The binder covers a surface of strands and loops on an Immunity protein 35 domain-containing protein from Nocardia. It includes a ridge of aromatic residues and prolines, and a neighbouring stretch of aliphatic side chains and glycines.

Target sequence: MDIHAYPTDARTPVDREEAIRIAAEHLPGEIPETDRHIVEFADGFTVFDVRPLHAPSDRPIPVGGSVHVIDKETGAVSFWPTYPSDLIAAQYALMRESGRLIVEANWPDPD

Starting binder: SELYARGIFGVALDVHEEYMKTGKLMSFKEFRRRYRKDFRNFVIEYAKKEGLKLSEKEIDEYTEKAMEYFYNNYKRAAKYMKPDKR

This is the structural model for those sequences.
Amino acid sequence: MDIHAYPTDARTPVDREEAIRIAAEHLPGEIPETDRHIVEFADGFTVFDVRPLHAPSDRPIPVGGSVHVIDKETGAVSFWPTYPSDLIAAQYALMRESGRLIVEANWPDPD
Amino acid sequence: SELYARGIFGVALDVHEEYMKTGKLMSFKEFRRRYRKDFRNFVIEYAKKEGLKLSEKEIDEYTEKAMEYFYNNYKRAAKYMKPDKR
């Protein structure tokens, strides 16, 4: 199973500020408003949106169906199921080391 | 058995494995049928941990919202994951 990543105009190496910019430009939400969280790991940044459930708590329930990764060296974006960030970090490193992280030339055509 | 207690991570594993193997995302109706109990248990357990008292109606409402959010997010991302069975 290969992981596909798609190009951005990122300045590399990507830092946190650049990761925030890339997420805003390439991850437009079609889903109702959410709070965006960005967690750094060795090879990149995981980006996930959290929709608070209708509760008075300060802690929204993270029930997203996907997580995104921005690669630090390439700025490319990949799409992941909602795995814990530690698992994504481990899988990402493995896929890169085994040549299974495929950086595409273009994003897929829009529907 | 060897199966872990199913949670939202378990749902993500199931949905992703099936999608990548078959190249077809199940419908929301089928997703709801398969995973509603998992999402309901998630809402109940989260409320307990947060000290929230939720009515049965609130539990049902939050369960539906969580399923819709998960499904729509995954569906939007799925085309970029490129199932490799082709």

The binder has three helices. Helix 1 lies along target P81 to P84, helix 2 meets target I61 and V63, and helix 3 runs from target L53 past G65 to F79 and W107. All structures and binding changes here are computed predictions, not measurements.

Mutated positions always belong to the binder. Each round starts from the parent sequence, the best design so far, and its mutations are kept only if predicted affinity increases.

## Round 1

Changing R to Y at position 6, S to P at 27 and E to K at 61 leaves predicted affinity about the same. The new tyrosine rests against target P84 without evident benefit, and the other two positions remain out of steady contact.

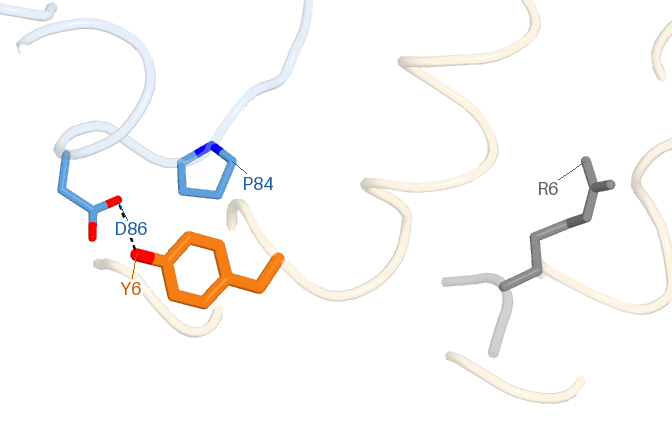
R to Y at position 6 near target P84 and D86, with the old binder overlaid on the new pose (old side chain gray, new orange, target blue). Dashes in these pictures mark polar contacts in a single prediction; the discussion ignores those that don't recur across predictions.

## Round 2

With A to S at position 12, F to H at 42 and A to I at 66, predicted affinity holds level. Serine and histidine hydrogen-bond to the target backbone at T82 and P62 respectively, but lost packing against target Y83 and V63 may offset this.

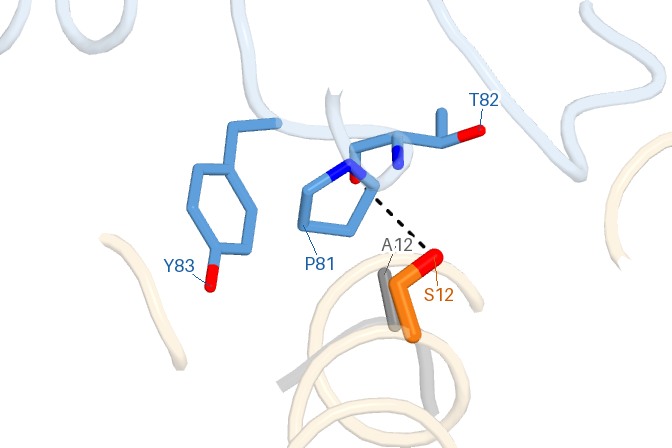
A to S at position 12, with target P81, T82 and Y83.

## Round 3

Mutating H to V at position 16, N to L at 72 and Y to T at 74 sharply decreases predicted affinity. Binder H16 and Y74 both touch target P81, which their shorter replacements apparently cannot reach. The leucine's new contact with target I31 does not compensate.

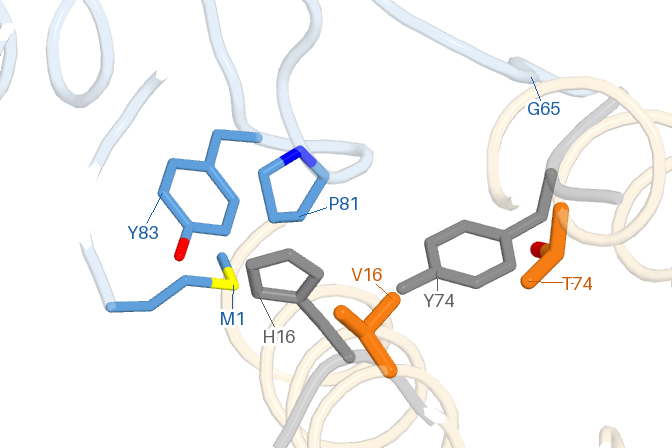
H to V at position 16 and Y to T at 74, with target G65 and P81.

## Round 4

A variant with F to D at position 9, Y to D at 69 and M to L at 81 is predicted to bind worse. Binder D69 gains a salt bridge to target R51, but all three positions lose packing and the pose shifts. Reduced nonpolar burial is a plausible cause.

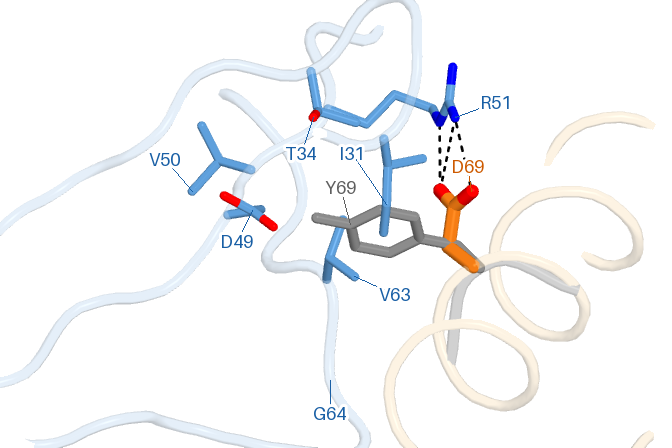
Y to D at position 69, with target I31, R51 and V63.

## Round 5

After F to M at position 9, F to H at 70 and K to Y at 79, predicted affinity decreases steeply. The binder cannot be placed reliably, so only the old contacts offer clues: its F9 covers target Y83, P84 and L87, and its F70 lies over target G64 and G65.

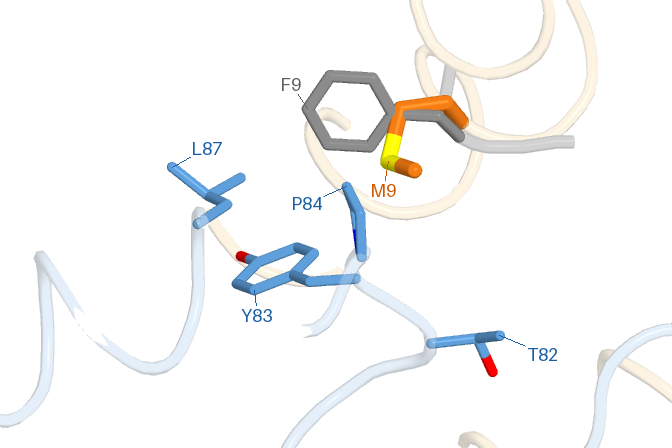
F to M at position 9, with target Y83, P84 and L87.

## Round 6

F to I at position 9, L to S at 13 and F to L at 42 make little difference to predicted affinity. Contacts with target P84 and I61 survive while packing on target Y83, L87 and V63 thins, suggesting that neither phenylalanine ring is essential.

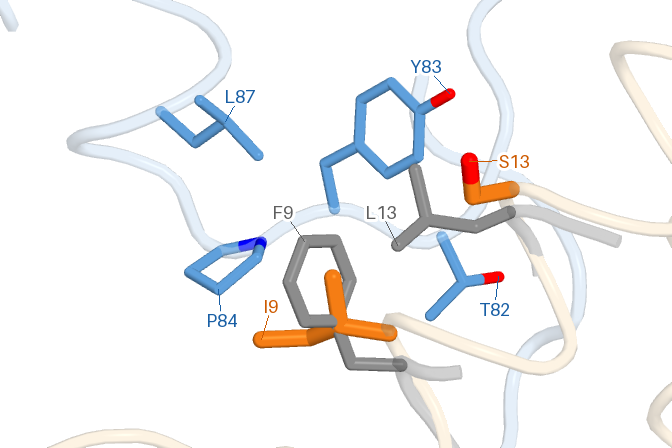
F to I at position 9 and L to S at 13, with target Y83 and P84.

## Round 7

Combining K to T at position 65, F to N at 70 and K to V at 82 greatly decreases predicted affinity. No dependable pose emerges. The mutations remove both the ring covering target G64 and G65 and the charge paired with target E104, and either loss could matter.

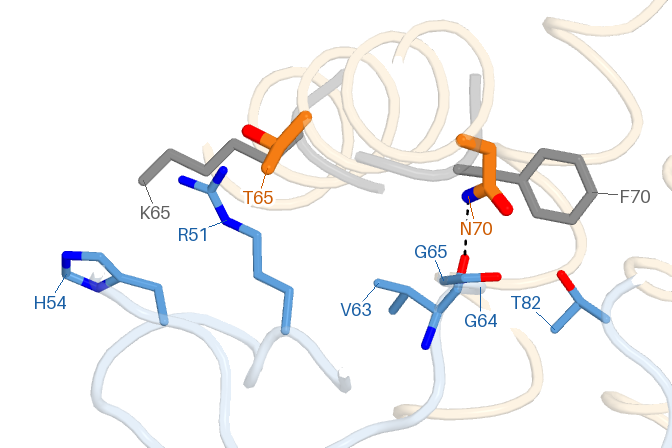
F to N at position 70 and K to T at 65, with target H54, G64 and G65.

## Round 8

With A to W at position 12, A to V at 66 and Y to W at 80, the design is predicted to bind far worse. Its placement is uncertain. Each mutation enlarges a residue already touching the target, so crowding is possible, particularly where binder A12 meets target T82 and Y83.

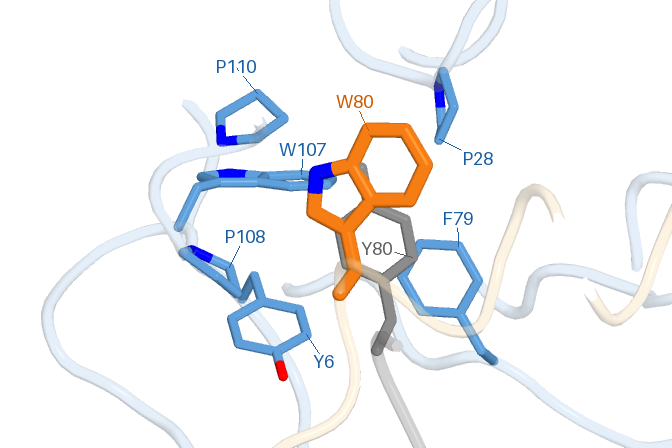
Y to W at position 80, with target Y6, F79 and W107.

## Round 9

H to M at position 16, A to S at 66 and M to I at 81 bring a large decrease in predicted affinity. The new contacts are unresolved. In the parent sequence, H16 and M81 converge on target P81, and differently shaped side chains may spoil that fit.

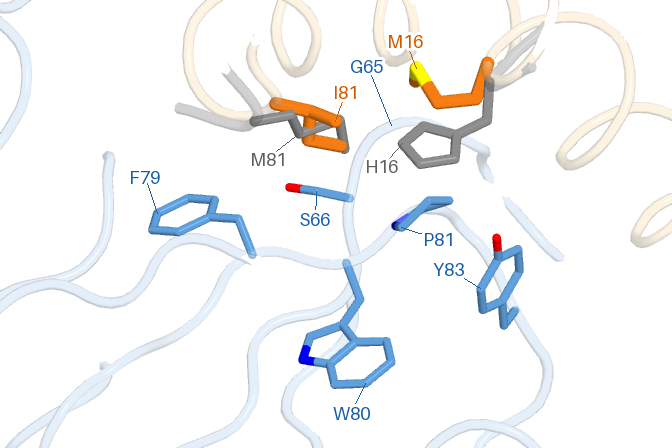
M to I at position 81 and H to M at 16, with target F79, W80 and P81.

## Round 10

Changing H to V at position 16, M to V at 20 and Y to F at 80 gives a design predicted to bind much worse. Without a trustworthy pose, the cause is unclear. Phenylalanine preserves a ring, whereas the short valines might lose hold of target P81 and M1.

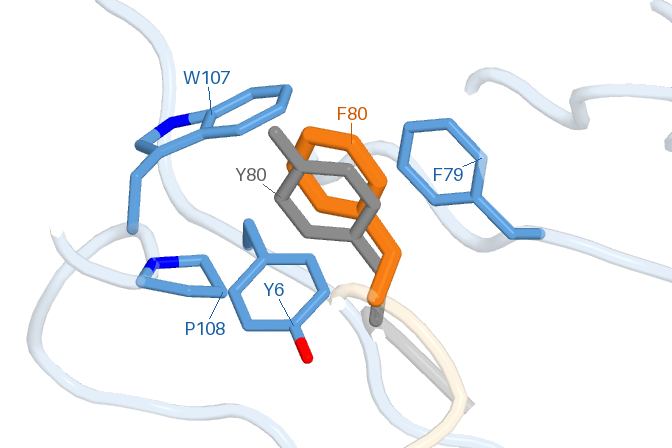
Y to F at position 80, with target Y6, F79, W107 and P108.

## Round 11

For A to I at position 66, Y to H at 74 and K to Q at 82, predicted affinity decreases heavily. The arrangement is uncertain, but round 2 tolerates the same isoleucine. Suspicion therefore falls on losing the tyrosine against target P81 or the salt bridge to target E104.

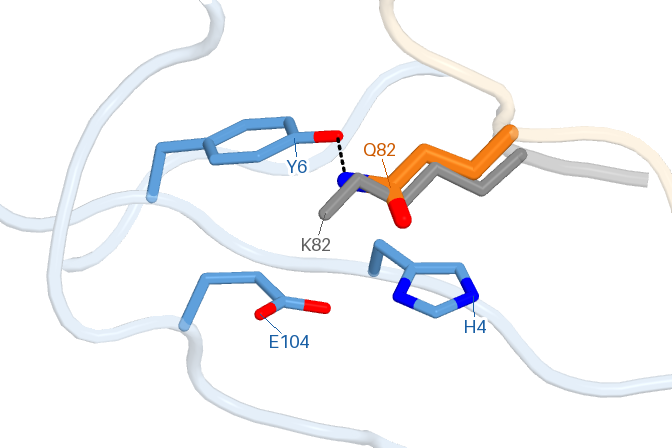
K to Q at position 82, with target H4, Y6 and E104.

## Round 12

A to S at position 5, E to K at 61 and K to R at 65 leave predicted affinity essentially unchanged. The first two make no lasting contact. The arginine brings positive charge close to target R51, a potentially repulsive pairing with no clear net cost.

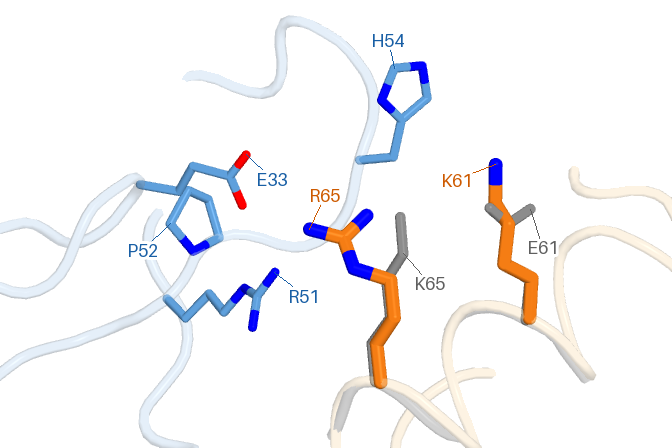
K to R at position 65 and E to K at 61, with target R51 and H54.

## Round 13

Mutating F to L at position 42, M to R at 81 and D to I at 84 decreases predicted affinity. Arginine hydrogen-bonds to target S66 and the W80 backbone, but gives up methionine's packing on target F79, W80 and P81. Binder Y74 also leaves that proline. Polar bonds seem a poor substitute on this hydrophobic patch.

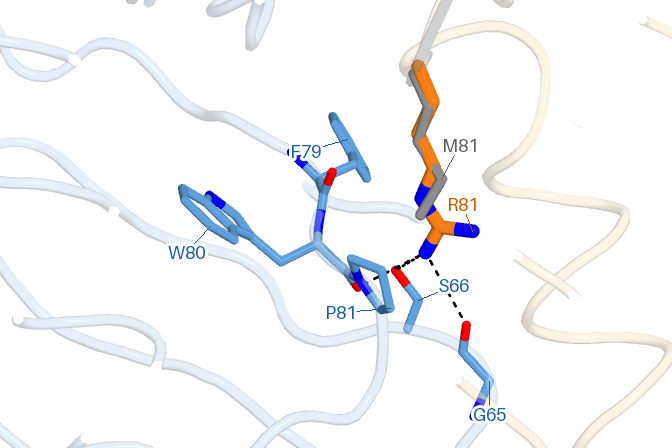
M to R at position 81, with target S66, F79, W80 and P81.

## Round 14

With L to F at position 3, R to Y at 6 and K to N at 21, predicted affinity increases, and this becomes the parent sequence. Binder Y6, unlike the arginine, touches target P84 and hydrogen-bonds to target D86. Binder E2 gains hydrogen bonds to target S85, while positions 3 and 21 remain without steady contacts. Since the same tyrosine brings no gain in round 1, its context probably matters.

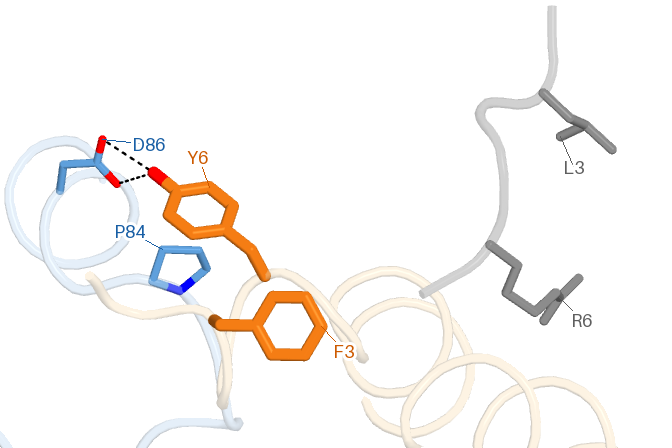
R to Y at position 6 and L to F at 3, with target P84 and D86 and the old binder overlaid on the new pose.

## Round 15

A design carrying H to Y at position 16, A to F at 66 and Y to E at 80 is predicted to bind far worse. No reliable complex is modelled. Glutamate probably suits the ring's site among target Y6, F79, W107 and P108 poorly, though either added aromatic could also interfere.

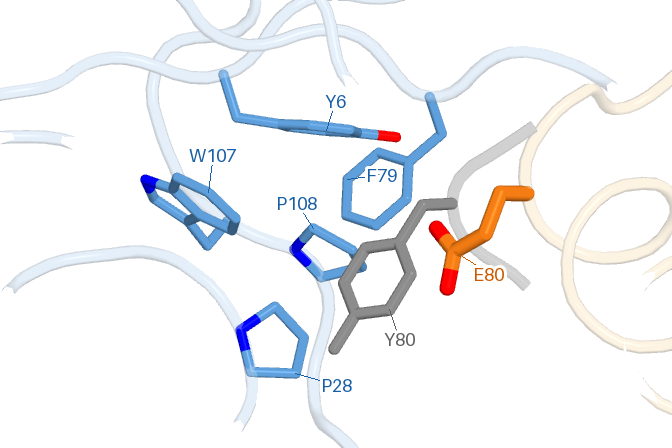
Y to E at position 80, with target Y6, F79 and W107.

## Round 16

After Y to G at position 6, L to Y at 13 and E to F at 50, predicted affinity is similar, so the parent sequence stays. Glycine loses the contacts with target P84 and D86, the new tyrosine only grazes target Y83, and phenylalanine meets target R59. Either binder Y6 contributes little or the new packing compensates.

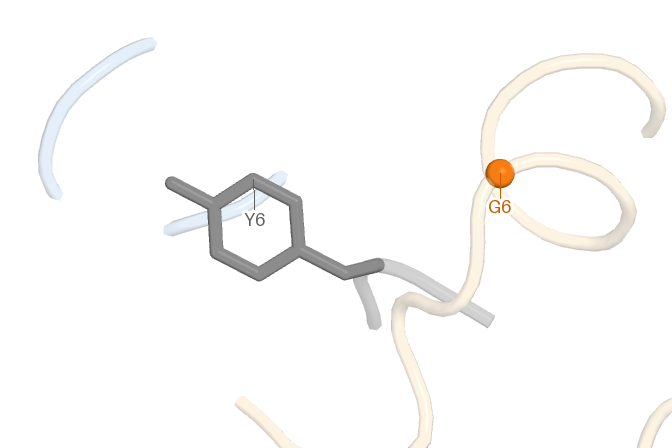
Y to G at position 6, with the old binder overlaid on the new pose.

## Round 17

E to Q at position 2, Y to L at 6 and H to L at 16 strongly decrease predicted affinity. The pose is undetermined. Since round 16 tolerates losing binder Y6, disrupted contacts with target S85 or P81 are likelier causes.

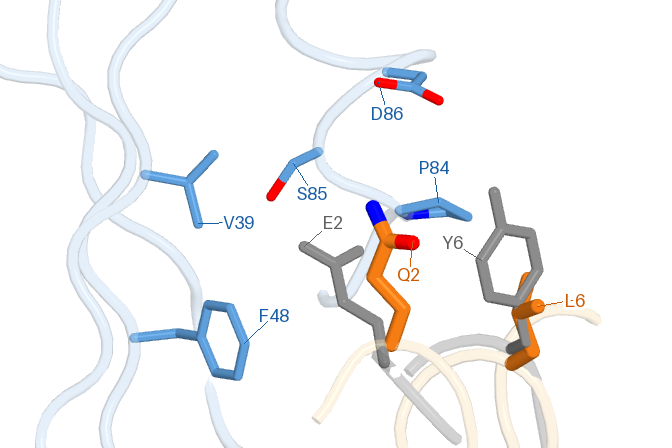
E to Q at position 2 and Y to L at 6, with target P84, S85 and D86.

## Round 18

With A to N at position 5, A to S at 12 and Y to F at 80, the design is predicted to bind better, and all three mutations carry forward. Where the alanines only pack, asparagine and serine add hydrogen bonds to the target backbone at Y83 and T82, plausibly securing helix 1. Phenylalanine keeps the tyrosine's contacts, which points to the valines as the trouble in round 10.

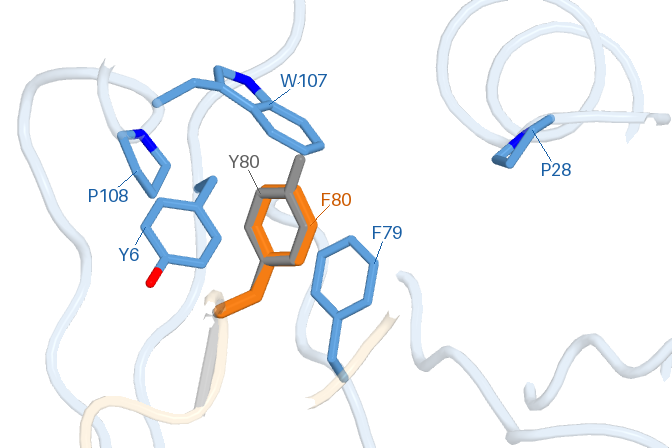
Y to F at position 80, with target Y6, P28, F79 and W107.

## Round 19

Changing G to A at position 7, K to E at 65 and F to Y at 80 increases predicted affinity, giving a new parent sequence. Glutamate keeps lysine's packing on target L53, trades a backbone hydrogen bond at target H54 for one at A55, and forms a salt bridge with target R51. That charge pairing may explain the gain, although alanine, with no steady contact, could stabilize helix 1. Position 80 keeps the same partners.

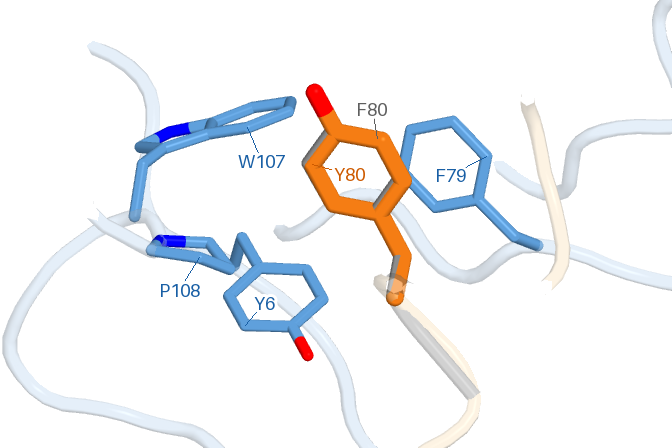
F to Y at position 80, with target Y6, F79, W107 and P108.

## What the predictions favor

The best design comes from round 19 and is predicted to bind far better than the start, with a confidently modelled interface: SEFYNYAIFGVSLDVHEEYMNTGKLMSFKEFRRRYRKDFRNFVIEYAKKEGLKLSEKEIDEYTEEAMEYFYNNYKRAAKYMKPDKR

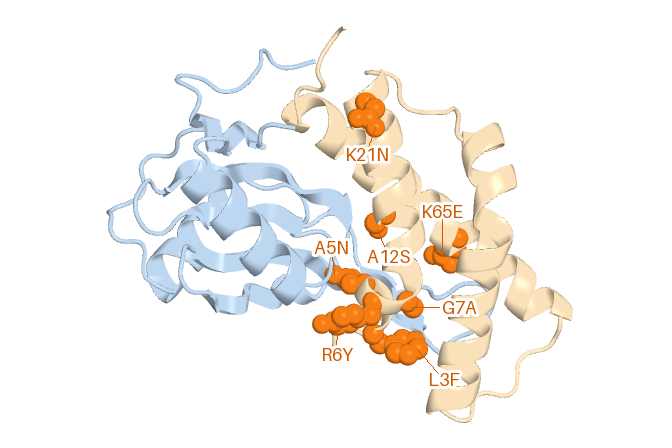
The final complex, with the target pale blue, the binder pale orange and side chains that differ from the start as orange spheres.

Because mutations come in groups, individual roles are inferred. The predictions favor close packing around target F79 to P81 by binder H16, Y74 and M81, with tyrosine or phenylalanine at position 80. They also favor keeping binder F70, although it has no steady target contact in the final model, and binder Y69 over target V63 and G64.

Around this core, they favor matched polar groups: binder E2 at target S85, binder N5 and S12 along the target backbone, binder E65 opposite target R51, and binder K82 opposite target E104. Positions 6, 9, 13 and 42 accept some variation. The changes to avoid are replacing binder H16, shrinking the aromatics at positions 69, 70 and 74, removing the positive charge at 82, and putting charge at 80 or 81.